# A minibinder against acyl-CoA thioester hydrolase

The target is acyl-CoA thioester hydrolase: MFEHATKIRVRYGETDQMGYMYYGNYAEFYEVGRVEMLRSLGLTYSGMEESGIKMPVLELHCKYLKPALYDEEITVNVIMDKMPGIRIHFRYELFNEKQELINTGETLLVFINMKTNRPCLPSQEFLDKLKPFFE

The starting binder: SLFASESITLLDFIVDIVIEREDGIHYTTIKIKDPNGDVYEFNATGNSASVELYVPDEDDPDDDWYLLDINIKFDGDIPEFDITLEVLN

Modelled complex:
Amino acid sequence: MFEHATKIRVRYGETDQMGYMYYGNYAEFYEVGRVEMLRSLGLTYSGMEESGIKMPVLELHCKYLKPALYDEEITVNVIMDKMPGIRIHFRYELFNEKQELINTGETLLVFINMKTNRPCLPSQEFLDKLKPFFE
Amino acid sequence: SLFASESITLLDFIVDIVIEREDGIHYTTIKIKDPNGDVYEFNATGNSASVELYVPDEDDPDDDWYLLDINIKFDGDIPEFDITLEVLN
């Protein structure tokens, strides 16, 4: 199992409720979290795409538990429970500054060969860097 | 007033969801741009919204279709979003 935490500051303004934030774009927080998780291993989306592999989203599941407050720092914890294959699965747990769980989610992504537009495995480097966390 | 929103790209689909709340009622707008560049708008009122959108695969329109399935539910006032994309053969 591999976990990585990233902190993101909420910049959403409240326009229709006194002192409350609306439920906002957590899909973007998920993306930041998984990008930073991969970056912690020396892997980047830009590097993967330069090598001819992209990783688009197939599924998003998002459950709000509590709204985030304006200018609050949110911890985005990203979890990989299993080694990726042609598909890669992430779980997300988001915590406010009080360490309360405010959001949970999941994304399923697929590796696509950009020349053939067909599903493929990620690079051996990608797999090798992840392998220590699942063995 | 604006209550919730999400924007996500799934493959070559762009999905934008905006939920407004007025007098305790949710008004959901779902805007979709498909891989062919076609635009769709769906509107729902109340405690759920769902969309099933079938789009042919532009590379092989006779054999494959995409199914974009969007389900939004409220547990009390708390939204839950489930968005999936499937290739149909």
């Amino acid at each position: 199992m591999f976990e990585h935490a990233t902190k993101i500051r909420v910049r959403y303004g409240e326009t229709d409720q006194m002192g409350y934030m609306y439920y906002g774009n957590y899909a973007e927080f998920y993306e930041v979290g998984r990008v930073e998780m991969l970056r912690s291993l020396g892997l980047t989306y830009s590097g993967m795409e330069e090598s001819g592999i992209k990783m688009p989203v197939l599924e998003l599941h998002c459950k709000y538990l509590k709204p985030a407050l304006y200018d609050e720092e949110i911890t985005v914890n990203v979890i990989m429970d299993k080694m990726p294959g042609i598909r890669i699965h992430f779980r997300y747990e988001l915590f406010n500054e009080k360490q309360e769980l405010i959001n949970t989610g999941e994304t399923l992504l697929v590796f696509i060969n950009m020349k053939t537009n067909r599903p493929c495995l990620p690079s051996q480097e990608f797999l090798d860097k992840l392998k220590p966390f699942f063995e | 007033s604006l209550f919730a929103s999400e924007s996500i790209t799934l493959l070559d689909f762009i999905v934008d969801i905006v939920i407004e709340r007025e007098d305790g009622i949710h008004y959901t707008t779902i805007k979709i741009k498909d891989p062919n560049g076609d635009v769709y708008e769906f509107n729902a009122t109340g405690n759920s919204a769902s969309v099933e959108l079938y789009v042919p695969d532009e590379d092989d329109p006779d054999d494959d279709w995409y199914l974009l399935d969007i389900n939004i539910k409220f547990d009390g006032d708390i939204p839950e979003f489930d968005i999936t994309l499937e290739v149909l053969n």

All structures and binding changes here are a model's predictions for each variant, and none is measured.

## Strand 7 and the target's L60 to Y64

The first design carries I83E and is predicted to weaken binding greatly. Binder I83, in strand 7, pairs its backbone with target L60 and rests against that leucine. With glutamate there, the model finds no reliable placement for the binder, plausibly because burying a charge beside a hydrophobic side chain is costly. The starting binder remains the incumbent, the best design so far.

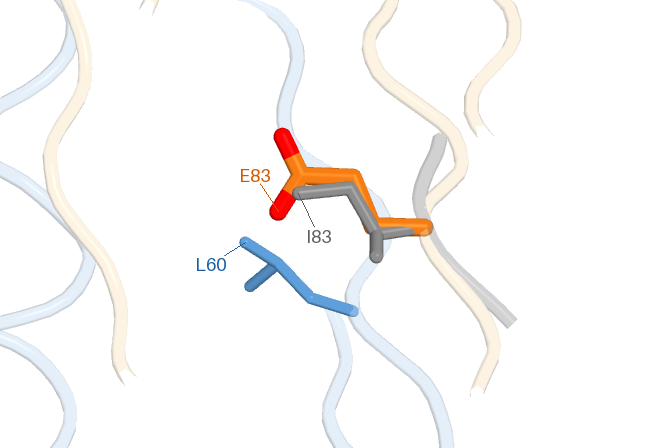
I83E beside target L60, with the old side chain in gray, the new one in orange and the target in blue. These views use one predicted model apiece and draw its polar contacts as dashes; only those that persist from model to model count as bonds in the text.

Combining E80K and F81R makes the binder far less likely to bind, by the model. In strand 7, binder E80 lies against target K63, while binder F81 pairs with the backbone of target C62 and touches target Y64. The variant has no dependable pose. Both new positive charges may be repelled by the target's lysine, and an aromatic contact is given up, but these costs cannot be separated.

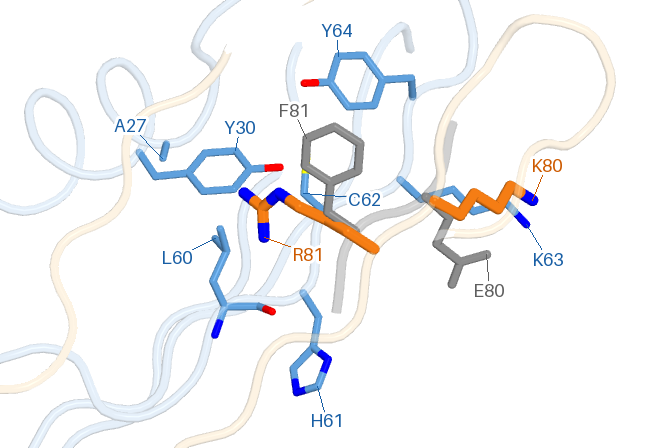
E80K and F81R laid onto the incumbent's pose, near target L60 through Y64.

## Strand 1, its loop and strand 7

With A4G and L11I, the design comes out far behind in the prediction. Binder A4, in strand 1, sits against target Y23, which glycine only grazes. In the following loop, binder L11 contacts target P56 and L58 and shares a backbone hydrogen bond with target V57; isoleucine keeps only the proline contact. Glycine's flexibility, isoleucine's branching near the backbone, or both could be responsible.

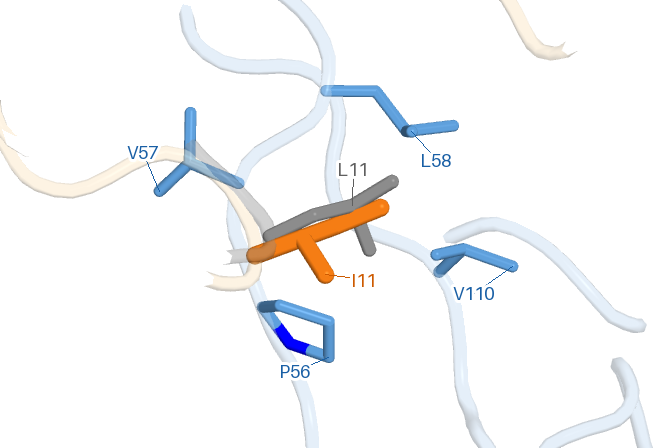
L11I among target P56, V57, L58 and V110.

F81E alone is predicted to destabilize the complex severely. The binder gives up the ring that meets target Y64, and the model can no longer place it with confidence. Glutamate could in principle make the same backbone bond to target C62, so the result suggests that this pairing needs support from a nonpolar side chain.

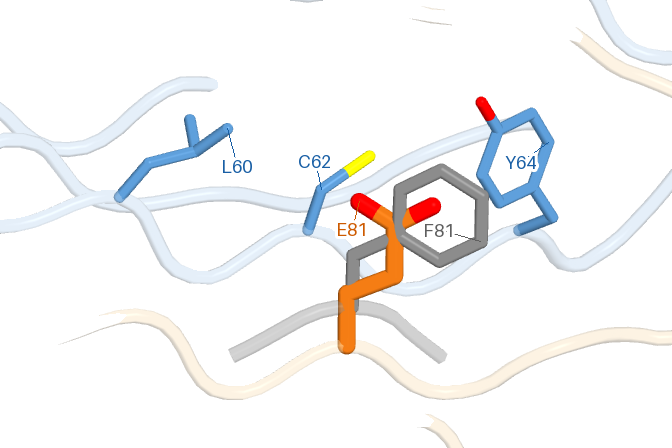
F81E laid onto the incumbent's pose, with target L60, C62 and Y64.

T84K, also in strand 7, is predicted to strengthen binding. Threonine and lysine both lie against target E59, but lysine brings an opposite charge, a plausible source of the gain. Nearby, the hydrogen bond to target H61 passes from binder D82 to binder E80. Binder I78 also gains a contact with target K63, and binder E6 one with target Y26. This design becomes the incumbent.

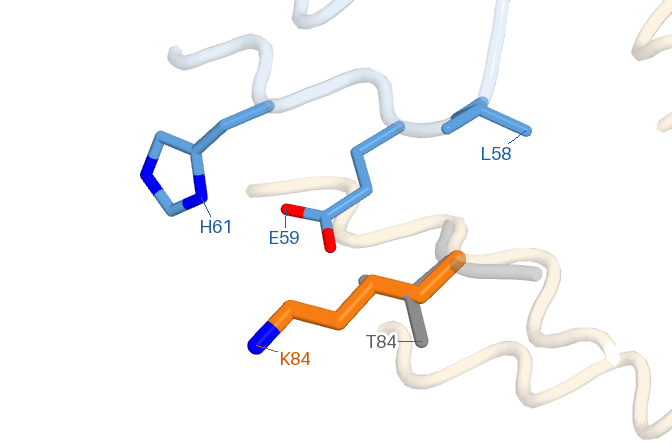
T84K with target L58, E59 and H61.

At the same position, K84Y comes out behind in the prediction. Tyrosine still touches target E59, but it has no positive charge, and binder I78 loses its contact with target K63. Simply reaching the glutamate seems to be worth less than complementing its charge. K84 stays.

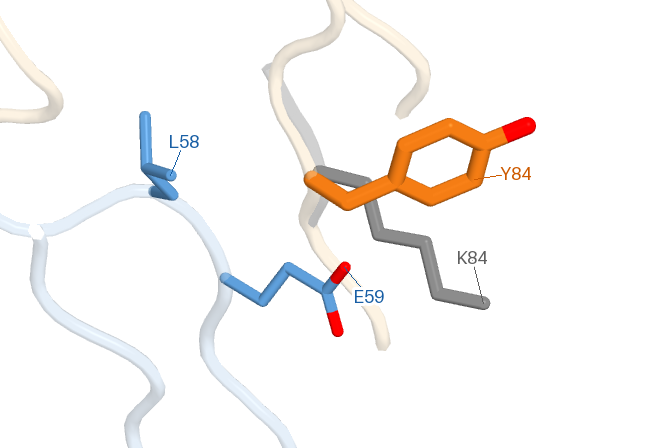
K84Y beside target L58 and E59.

The pair L11N and K84M is predicted to be very harmful, leaving no trustworthy bound arrangement. Asparagine puts a polar amide where the binder's leucine covers target P56 and L58, and methionine removes the charge next to target E59. Either could hurt, and this design does not apportion the loss.

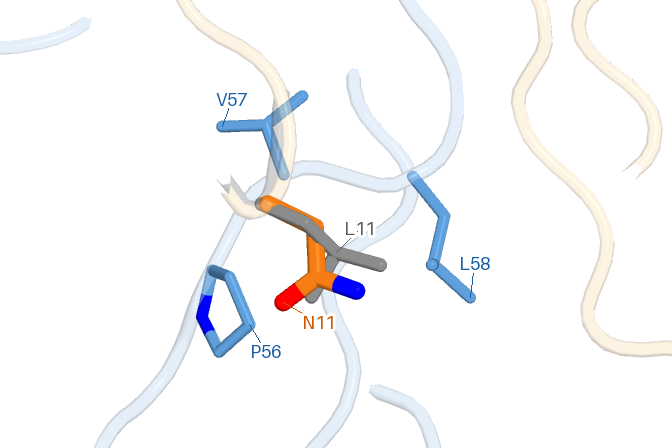
L11N with target P56, V57 and L58.

## Around the target's Y23 to A27 and P56 to L60

A design with E6W and S7Y is far less likely to bind, by the model. Binder E6, in strand 1, hydrogen bonds to the backbone of target N25, Y26 and A27, and to target Y64. Tryptophan keeps only the last of these bonds and lies against target Y23, G24 and Y64. Binder S7 just brushes target A27, and its replacement finds no lasting contact. Binder F3 and S5 lose their original backbone pairings, suggesting that the added bulk displaces the strand. New contacts from binder S5 and F81 do not make up for this.

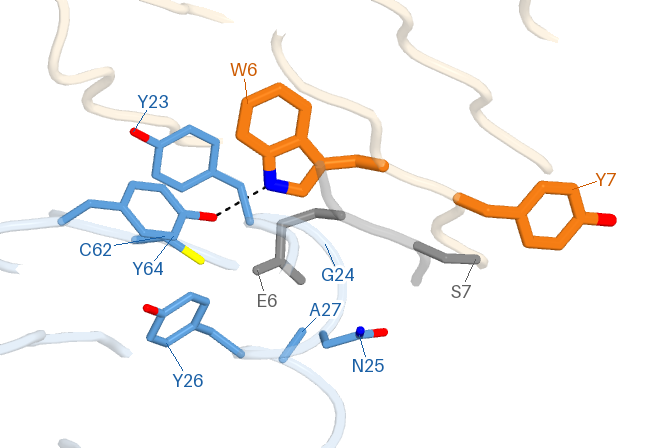
E6W and S7Y near target Y23 through A27, C62 and Y64.

L11M together with K84T comes out level in the prediction. Methionine, flexible and nonpolar, preserves leucine's contacts with target P56 and L58 and the backbone bond to target V57. Threonine still meets target E59, while binder D82 regains target H61 and binder I78 leaves target K63. Since lysine was earlier preferred to threonine, methionine may offset a loss, but it is not tested alone. The incumbent keeps L11 and K84.

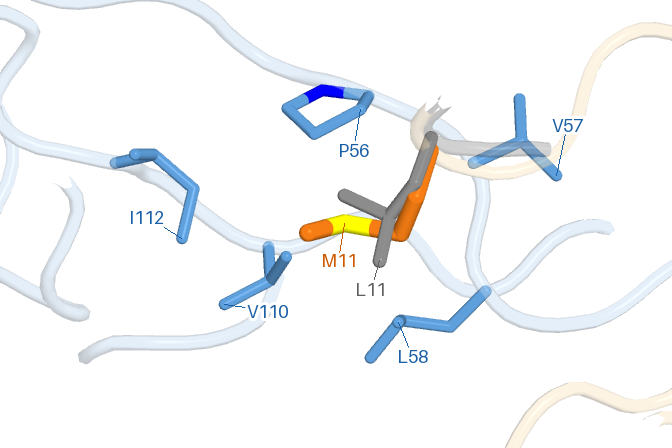
L11M among target P56, V57, L58, V110 and I112.

E6H is predicted to weaken binding. Histidine hydrogen bonds to target N25 and Y64 and touches target A27 and L60, but it does not reproduce glutamate's bonds along the target's backbone. Binder I78 also loses target K63. A rigid ring probably fits that run of backbone groups less well than a carboxylate does.

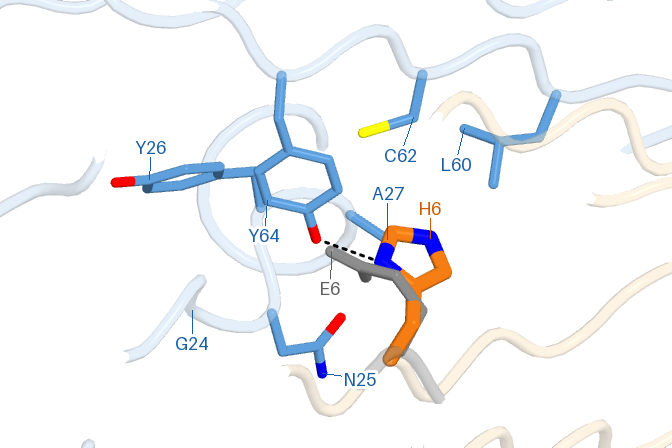
E6H with target G24 through A27, L60 and Y64.

Making F3V and I8M together is predicted to be harmless, with no gain either. Methionine takes over binder I8's contacts with target A27 and L60, as suits a swap between hydrophobic residues. Binder F3 has both packing and a backbone bond with target Y23, whereas valine hardly reaches it. Strand 1 rearranges: binder S5 loses its backbone pairings, binder A4 moves from target Y23 to target Y64, and binder S7 bonds to target N25. This end of the strand seems able to sit in more than one way. Neither substitution is kept.

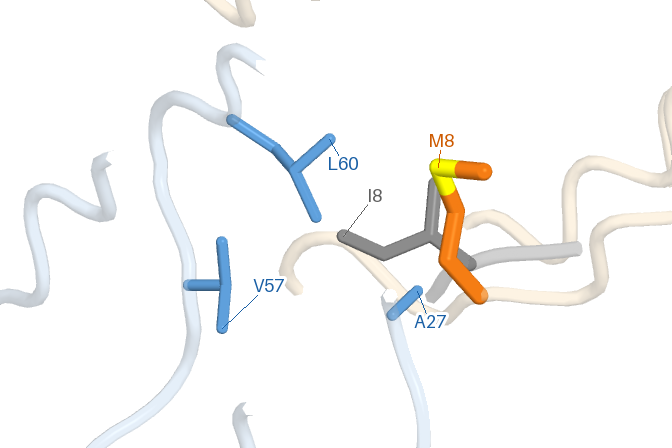
I8M beside target A27, V57 and L60.

E6T with E80Y is predicted to destabilize the complex. The short threonine bonds only to target N25, in place of glutamate's wider network. Tyrosine at binder position 80 stays against target K63 but gives up target H61, which bonds to binder D82 instead. Both positions lose polar contacts, so either may contribute.

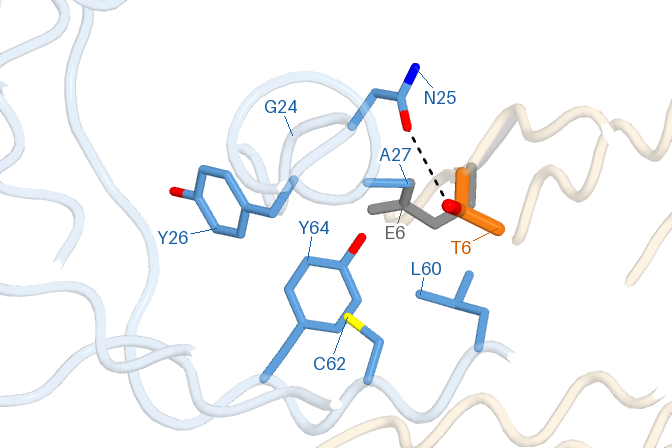
E6T near target G24 through A27 and Y64.

E6L with D64T comes out ahead in the prediction. Leucine gives up all of glutamate's hydrogen bonds and settles against target A27, L60 and C62. Covering this nonpolar patch may be more favorable than stripping water from a charge, even though binder S5 loses its bond to target N25 and binder I78 its contact with target K63. Binder position 64, in a loop, has no persistent target contact before or after. Leucine is therefore the likelier cause, though it is not isolated. Both substitutions pass into the new incumbent.

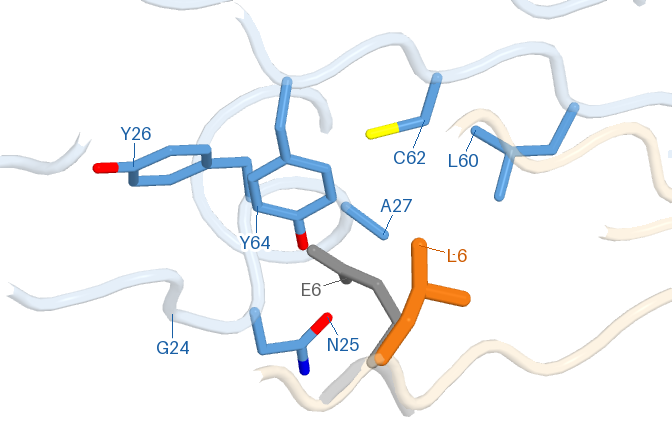
E6L with target G24 through A27, L60, C62 and Y64.

## Along strands 1 and 7

A4R and L10A together are predicted to weaken binding sharply, and the model cannot settle on a complex. In the incumbent, the small binder A4 fits against target Y23, and binder L10 covers target V57 and L58. Arginine may crowd the first site, while alanine is probably too short for the second. Their separate effects are unknown.

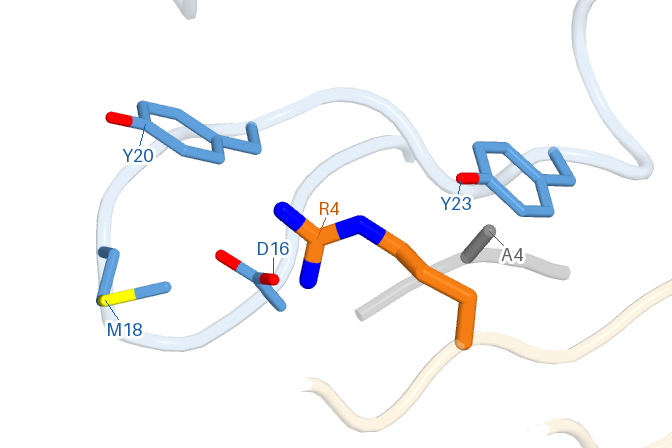
A4R near target D16, M18, Y20 and Y23.

The design carrying T9V and I83W falls far behind in the prediction, again without a credible pose. Binder T9 only skims target V57, whereas binder I83 meets target L60 through both backbone and side chain. Suspicion thus falls on tryptophan, which is hydrophobic but perhaps too large for the space. A contribution from T9V cannot be excluded.

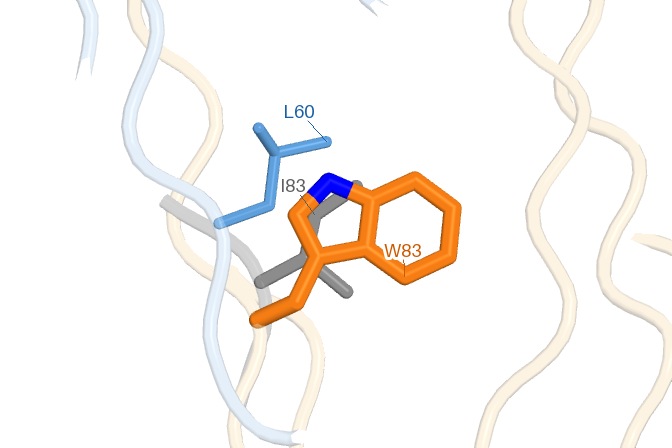
I83W beside target L60.

With L2N and F3V, the binder is about as likely to bind as the incumbent, by the model. Binder L2 touches target E14 in the incumbent, and asparagine has no regular partner. Valine reduces binder F3's packing against target Y23 to a glancing contact, while binder L10 picks up target E59. The large side chains at the tip of strand 1 appear to contribute little. The incumbent stands.

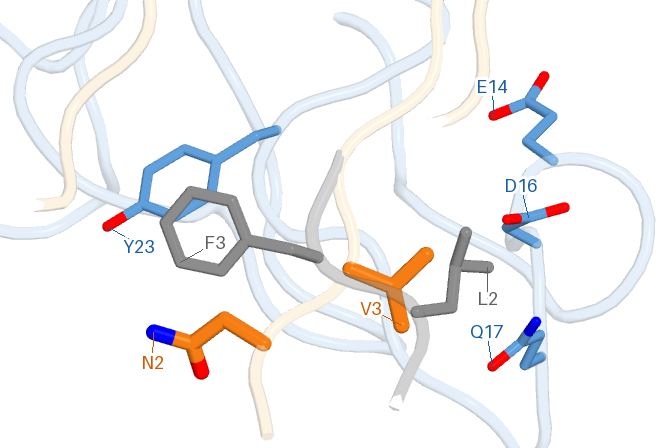
L2N and F3V with target E14, D16, Q17 and Y23.

P79N, in strand 7, is predicted to be very harmful. Binder P79 nestles against target Y23 and Y64 and pairs with the backbone of the latter. Asparagine keeps the backbone bond but loses the packing on both tyrosines. Binder L6 also comes away from target A27 and L60, and binder E80 loses its bond to target H61. Proline's ring probably suits these aromatic neighbors while also holding the binder's backbone in shape.

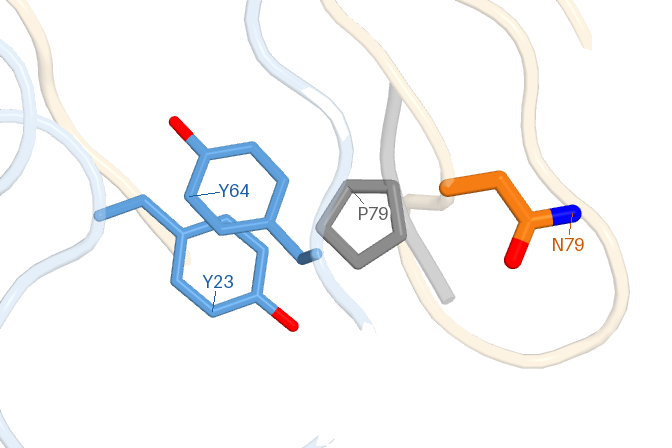
P79N with target Y23 and Y64.

L2R leaves predicted binding essentially unchanged. Leucine's contact with target E14 gives way to a faint one between arginine and target Y22. No salt bridge to the glutamate appears, a reminder that nearby opposite charges need not pair. The substitution is not carried forward.

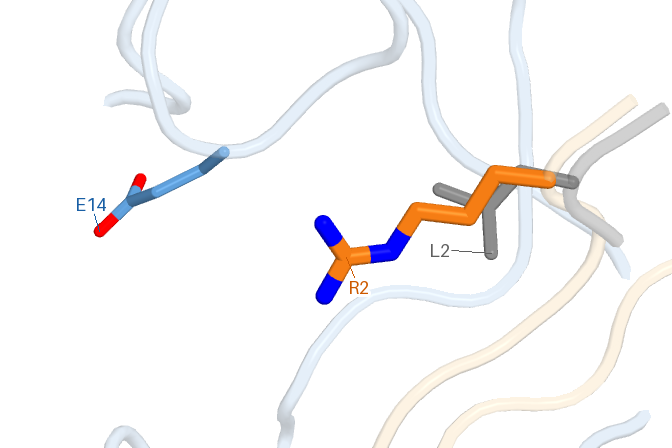
L2R near target E14.

## Strand 6 and the end of strand 7

F74I with V87I is predicted to stabilize the complex. Neither binder position, 74 in strand 6 or 87 in strand 7, holds a target contact before or after. Elsewhere, binder L10 gains target E59, the backbone of binder D77 bonds to target Y23, binder I78 shifts from target Y64 to target K63, and binder L11 loses target L58. Altered packing within the binder might adjust its strands, but the contacts do not directly explain the gain. Both substitutions are kept.

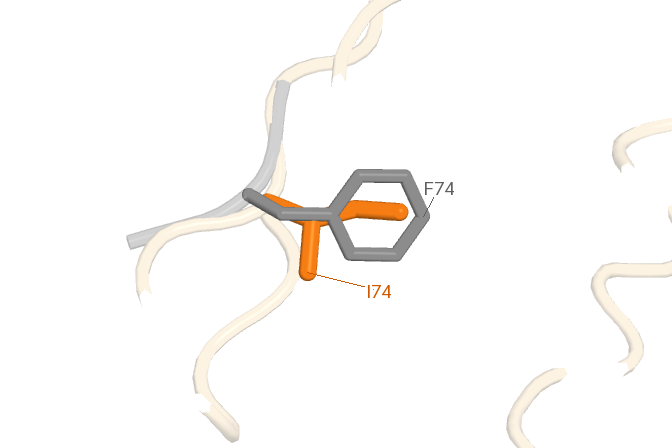
F74I, with no target residue close enough to be drawn.

## The interface as a whole

The best design combines E6L, D64T, F74I, T84K and V87I. It comes out far ahead of the start in the prediction, and its interface is modelled with confidence.

Its sequence: SLFASLSITLLDFIVDIVIEREDGIHYTTIKIKDPNGDVYEFNATGNSASVELYVPDEDDPDDTWYLLDINIKIDGDIPEFDIKLEILN

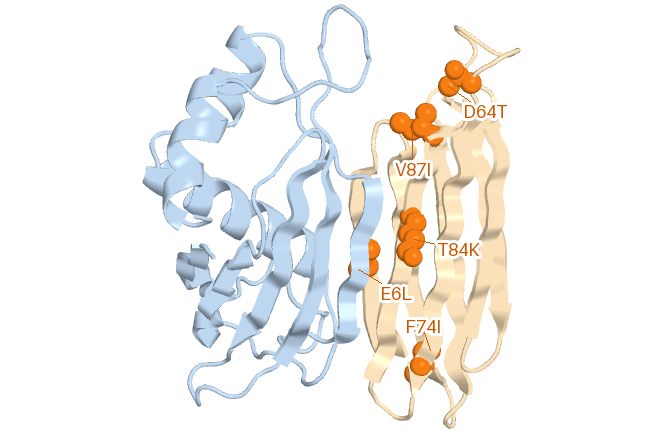
The final complex, with the target in pale blue, the binder in pale orange and the side chains that differ from the start as orange spheres.

The predictions favor a binder that pairs a strand with the target's: binder P79, F81, I83 and L85 make backbone bonds to target Y64, C62, L60 and L58, respectively. Their side chains matter too. Single substitutions support proline at binder position 79 against the target's two tyrosines, phenylalanine at 81 and isoleucine at 83. Between these nonpolar residues, charges are favored where they complement the target, with binder K84 beside target E59 and, less certainly, binder E80 beside target H61 and K63.

On strand 1 and its loop, the evidence comes mostly from paired substitutions. It favors alanine at binder position 4, leucine at 6 and isoleucine or methionine at 8 near target L60, leucine at 10, and leucine or methionine at 11 against target P56. Binder positions 2 and 3 tolerate the changes tried, and positions outside the interface are worth varying.

The predictions argue most clearly against negative charge at binder positions 81 and 83, and against trading P79 for a polar residue. They also disfavor histidine at 6 and tyrosine at 84. With less certainty, they warn against tryptophan at 6 or 83, glycine or arginine at 4, a truncated side chain at 10, and a polar or β-branched one at 11.